Binder design against a DUF6176 family protein from Halorubellus

Target sequence: MTEVQLARCEVRSGKEDRIRDWYETLANDRFSETAASLVSEGTLTESAFLQQNEGGASYLYVLMEWTDSDDAPPSADETLAIVEEHHDVLAETLVGEDWEELEPLGHMVNPER

Starting binder: MSFIEELRAAADDPERVAAVILRRADEEGEELLRSAVREVSPYGAHALKRAVRKLREGKGDPREIAVRFLRRAGLNR

Computed backbone of the complex, before any changes:
Amino acid sequence: MTEVQLARCEVRSGKEDRIRDWYETLANDRFSETAASLVSEGTLTESAFLQQNEGGASYLYVLMEWTDSDDAPPSADETLAIVEEHHDVLAETLVGEDWEELEPLGHMVNPER
Amino acid sequence: MSFIEELRAAADDPERVAAVILRRADEEGEELLRSAVREVSPYGAHALKRAVRKLREGKGDPREIAVRFLRRAGLNR
Repeated sequence: MTEVQLARCEVRSGKEDRIRDWYETLANDRFSETAASLVSEGTLTESAFLQQNEGGASYLYVLMEWTDSDDAPPSADETLAIVEEHHDVLAETLVGEDWEELEPLGHMVNPER
Repeated sequence: MSFIEELRAAADDPERVAAVILRRADEEGEELLRSAVREVSPYGAHALKRAVRKLREGKGDPREIAVRFLRRAGLNR
């Protein structure tokens, strides 16, 4: 069985392009490091979304899926720099650490994926 | 003192971090896990669930469990 969590945090005014560029880096140029991080944590997916509002606050949404497994492998990548860099980028771009979890209403997973 | 404030106060001593995690999990049960997104972020919430499970089962070195949790939650700085 998988677990899913969706949370959002306000983005500091003017930092939207910084977040766009960082996630592009994570998903493309540095994807092998990103993938190693996901494997080490037993994370099935991490998806990020930017809502940019005219005249209002922008929000970063992060959707993550994990297995409900007790067999998470030991992490061989505990020193991966990309995890530390990611938290540095979030500290630069997000308003505080005021994450809001959205209420989960359902998680329908294709049994053949 | 909030959970994150206790964690930051103990961060230089991984054995103390593990003790804080276990104590707060025992005191608050499911409420700690539900509040984790607000206190430690979505990245730390999953790591916290895994840390609590491993510490309660007595499987693995408590110090290594705590260090891994702090890193994943972004609290090791």

All structures and binding outcomes here are computed predictions, not measurements.

1. Y43L is predicted to bind worse. In helix 4 of the binder, Y43 hydrogen-bonds to target Y23, E46 and H86 and packs against E46, M64, H86, H87 and L90. Leucine reaches only M64 and H87. This pocket probably wants both the ring's bulk and its polar tip, so the starting design remains the current lead.

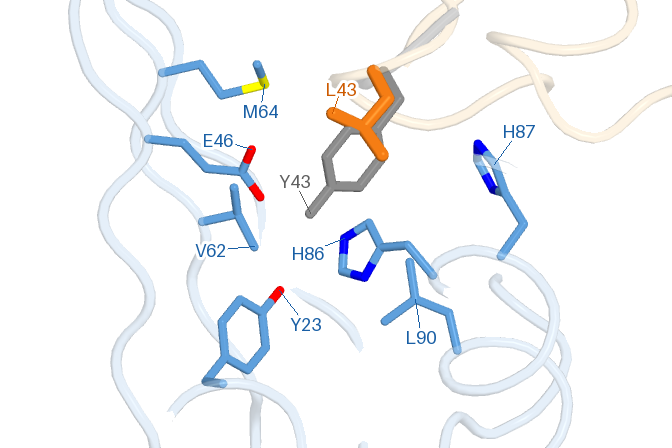
Y43L, with the old side chain in gray, the new one in orange and target residues, including Y23, E46, M64 and H86, in blue. In every panel, a dashed line is a polar contact in that particular model; a bond that most other predictions lack is treated as absent in the text.

2. With R8Q/P42K, computed binding drops sharply. Binder R8 in helix 1 forms a salt bridge with target E97, and the loop residue P42 rests on target A7 and W99. The variant has no reliable docked position, so its contacts cannot be read. A lost charge pair or a lysine on a nonpolar patch could be responsible.

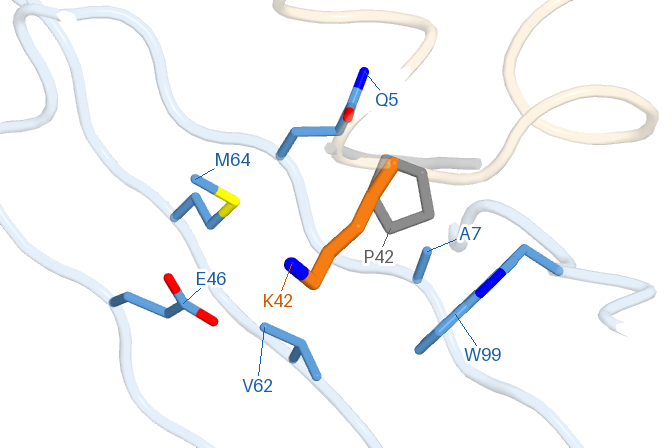
P42K near target Q5, A7, M64 and W99.

3. R71L/G74V leaves predicted binding about the same. In helix 5, binder R71 hydrogen-bonds to the backbone of target E78, whereas leucine packs on target V83 and E84 and bonds to H87 through its backbone. Just past the helix, V74 packs against target H87 in place of glycine's backbone hydrogen bond. The trades may cancel, and neither replacement is kept.

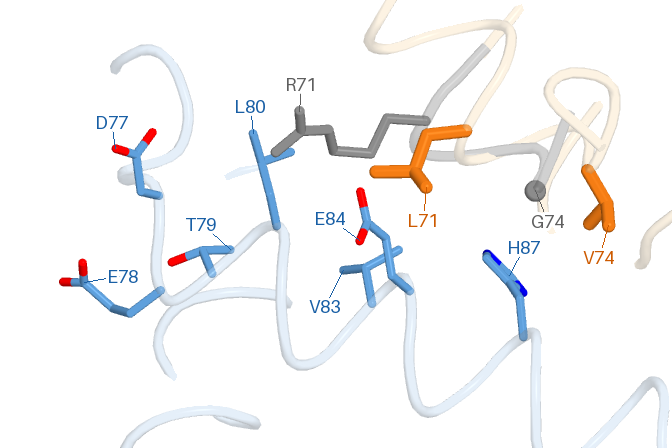
R71L/G74V with target E78, V83, E84 and H87.

4. A73V/R77Y makes little difference to computed binding. Binder position 73, in helix 5, only grazes target H87 with either side chain. The terminal R77 brushes target H87 and D88, and tyrosine finds no lasting partner. With so little contact at stake, the flat result is unsurprising.

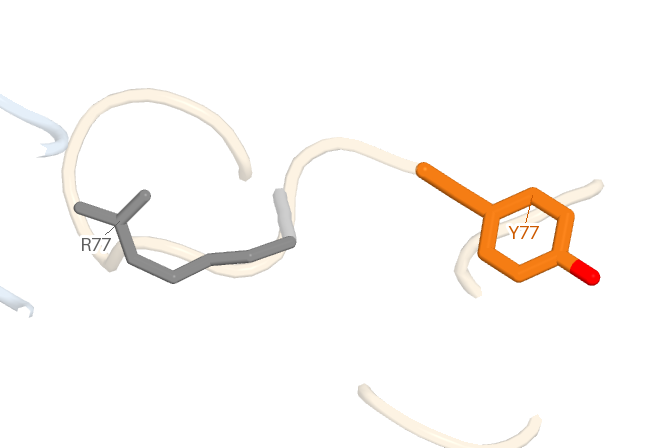
R77Y, with the old binder overlaid on the new pose and no target residue close enough to draw.

5. R34E/K54R is predicted to bind far better and becomes the current lead. In helix 3, binder R34 only skims target E101, and E34 has no stable contact. In helix 4, R54 lightly touches target D71 and A72, where lysine had no regular partner. These contacts do not explain the gain. Elsewhere, backbone hydrogen bonds appear from binder E39, P42 and R71 to target W99, Q5 and H87, respectively, while a few other contacts lapse. The binder may be seated better, but neither replacement can be credited alone.

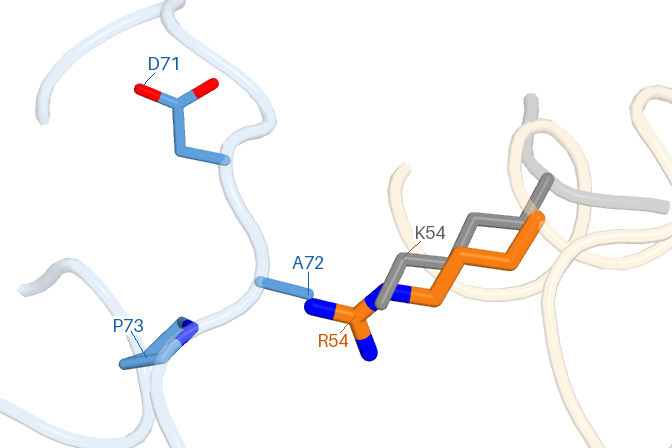
K54R beside target D71, A72 and P73.

6. Computed binding holds roughly steady with R72Q. Binder R72 in helix 5 packs on target E41, hydrogen-bonds to T43 and makes a backbone bond to H87. Glutamine keeps all but the T43 bond, suggesting that this position needs no positive charge. The current lead stands.

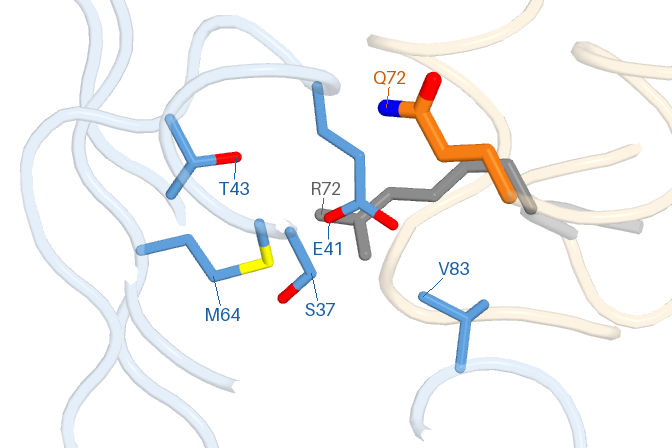
R72Q near target S37, E41 and T43.

7. E39R raises computed binding and is carried forward. At this helix 3 position, both binder residues make the same backbone-to-backbone hydrogen bond with target W99, so no new contact accounts for the gain. The target's E97, D98, E100 and E101 make this stretch strongly acidic, and removing a nearby negative charge plausibly eases repulsion.

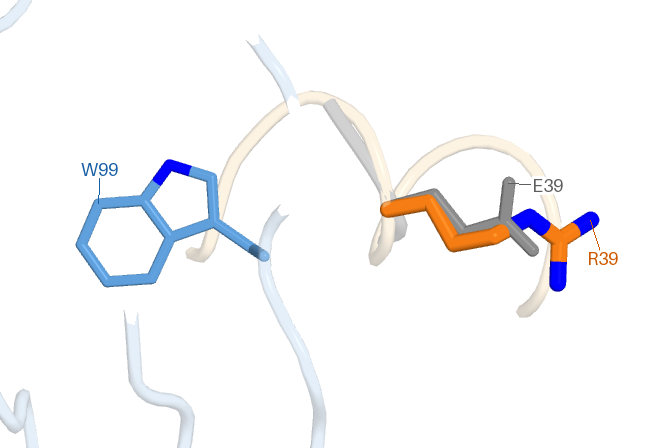
E39R next to target W99.

8. For E57D, predicted binding is essentially unchanged. Binder E57 in helix 4 lies near the like-charged target D70, and the shorter aspartate makes no persistent contact. That repulsion seems minor, and the current lead keeps E57.

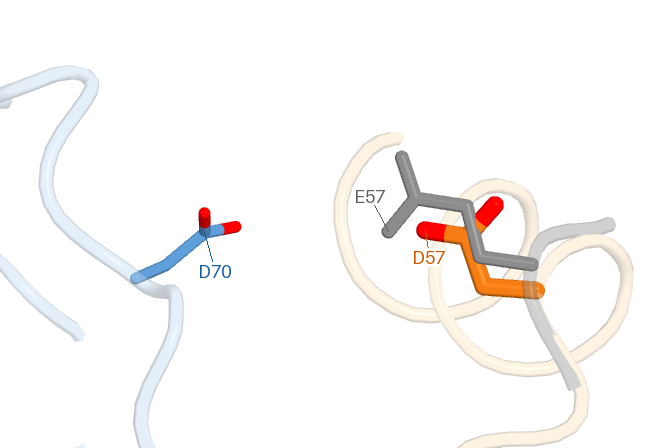
E57D and target D70.

9. P42F is predicted to bind much worse. Binder P42 packs on target W99 and makes a backbone hydrogen bond to Q5. Phenylalanine loses that bond but spreads across target Q5, A7, V62, M64 and W99. Meanwhile, binder R8 loses target E97, R38 loses Q5, and R39 loses its backbone bond to W99. The ring probably displaces its neighbors, costing more than the added packing returns.

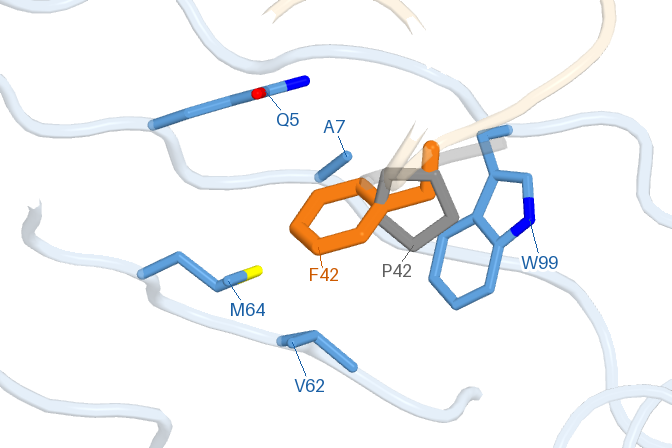
P42F against target Q5, A7, V62, M64 and W99.

10. Computed binding goes down with V40F/R53P. Binder V40 in helix 3 packs on target E97, while phenylalanine merely brushes E97 and W99. R53 packs on target D70, and proline loses that contact. Binder Y43 and R71 also lose contacts with target H87. Proline may distort helix 4, though the two replacements cannot be judged separately.

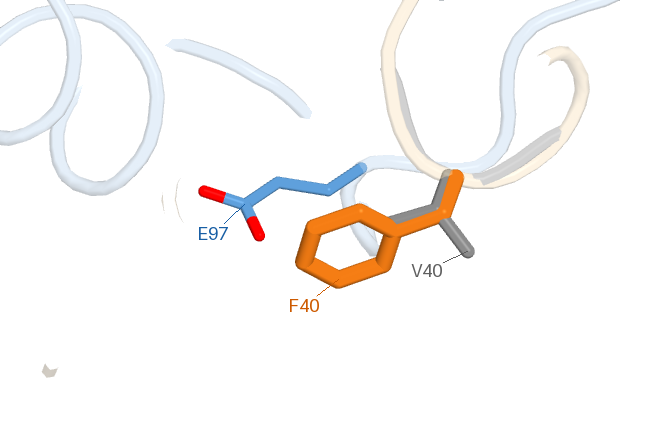
V40F beside target E97.

11. S41W/R71W brings a large fall in predicted binding. The binder's loop residue S41 hardly meets target H87 and W99, but tryptophan presses against H86, H87 and L90, where binder Y43 also sits. W71 packs on target T79, L80 and V83, giving up arginine's salt bridge to E84 and backbone bond to H87. Binder Y43 and R72 lose their H87 contacts too. Crowding around that histidine is a likely cause, and either tryptophan could contribute.

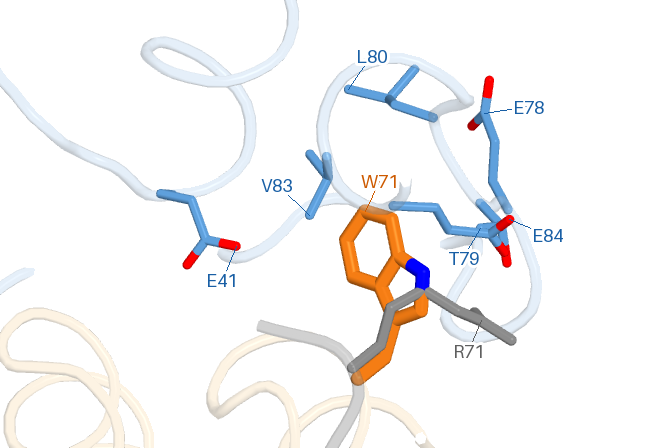
R71W near target T79, L80, V83 and E84.

12. R38Q/R39N is predicted to bind about as well as the current lead and is not kept. In helix 3, binder Q38 preserves arginine's hydrogen bond to target Q5 but loses its packing and salt bridge with E101. N39 retains the backbone bond to target W99. Neither positive charge appears essential.

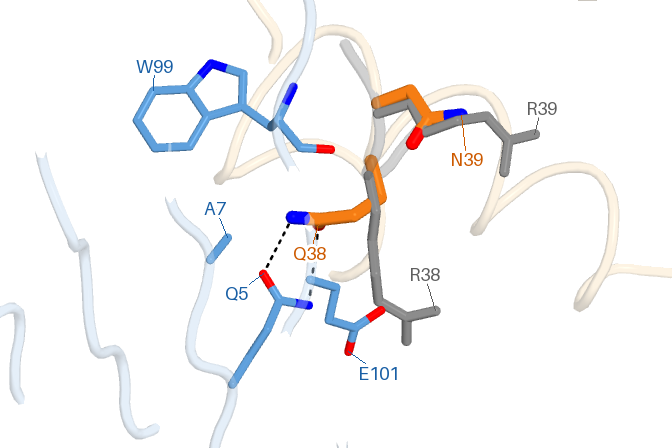
R38Q/R39N with target Q5, W99 and E101.

13. Y43F lowers computed binding. Binder F43 still packs extensively, against target E46, V62, M64, H87, L90 and W99. Without the hydroxyl, however, it cannot hydrogen-bond to target E46 and H86, and binder R38 and P42 lose their bonds to target Q5. Together with Y43L, this suggests that nonpolar filling alone is not enough for the pocket.

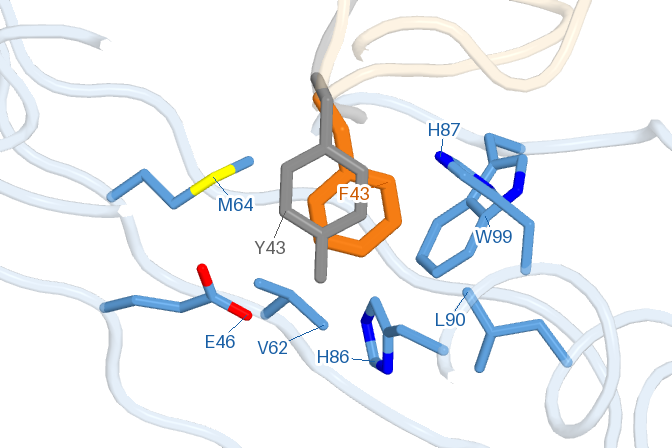
Y43F among target E46, M64, H86, H87 and W99.

14. K49H has no clear effect on predicted binding. Binder K49 in helix 4 forms a salt bridge with target E3, and histidine has no lasting contact. The bridge may be worth little, or new contacts from binder R54 and R72 may offset its loss. K49 stays.

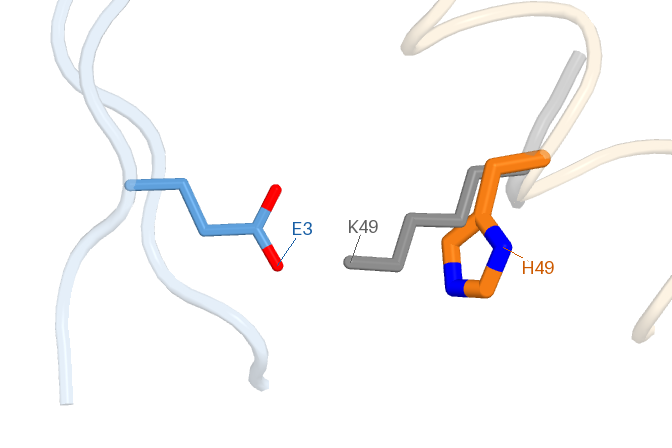
K49H and target E3.

15. R38L is predicted to bind better and becomes the current lead. Binder R38 hydrogen-bonds to target Q5 and both packs and pairs with E101. Leucine gives up the polar bonds and packs against W99 and E101, while binder R72 regains its hydrogen bond to target T43. Covering the tryptophan with a nonpolar side chain seems worth more than the charge pair, which fits the lack of gain from the variant carrying Q38.

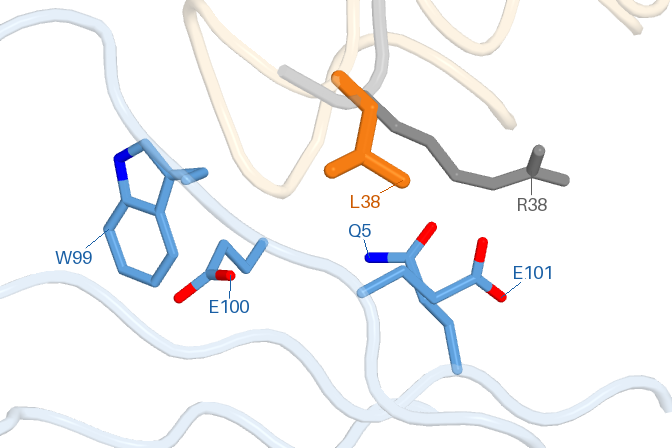
R38L near target Q5, W99 and E101.

16. With R39Q, computed binding stays about level, and R39 is retained. In the current lead, binder R39 makes backbone hydrogen bonds to target D98 and W99, plus a salt bridge to D98. Glutamine keeps the backbone bonds and loses only the bridge. This supports the inference that E39R helps mainly by removing an acid.

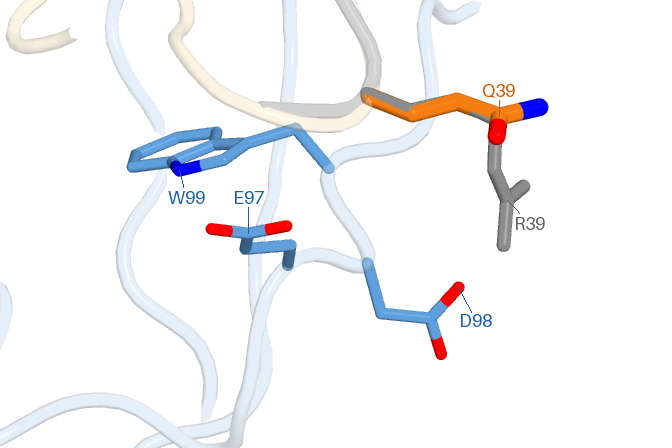
R39Q beside target E97, D98 and W99.

The best design carries R34E/R38L/E39R/K54R. It has a confidently modelled interface and is predicted to bind far better than the start.

Final binder: MSFIEELRAAADDPERVAAVILRRADEEGEELLESAVLRVSPYGAHALKRAVRRLREGKGDPREIAVRFLRRAGLNR

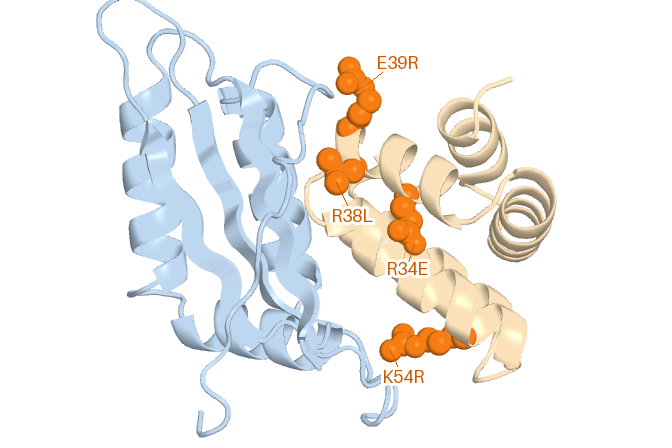
The final complex, with the target in pale blue, the binder in pale orange and side chains that differ from the start as orange spheres.

The predictions favor a tyrosine at binder position 43, packing on target M64 and H87 while hydrogen-bonding to E46 and H86. Around target W99, they favor leucine at binder position 38, a compact proline at 42, and a neutral or positive residue at 39, whose backbone pairs with the target's. E34 and R54 are favored as a pair, for reasons the contacts leave unclear.

Binder R8, K49 and R68 form salt bridges with the acidic target, and helix 5 and the tail hold target H87 through backbone bonds. Individual positive charges at binder positions 39, 49 and 72 nevertheless look dispensable. The predictions argue against an acid at 39, a bulky ring at 42 and losing the hydroxyl at 43. They also disfavor R8Q/P42K, V40F/R53P and S41W/R71W, each tested only as a pair. Extra packing appears useful only when it leaves the neighboring contacts in place.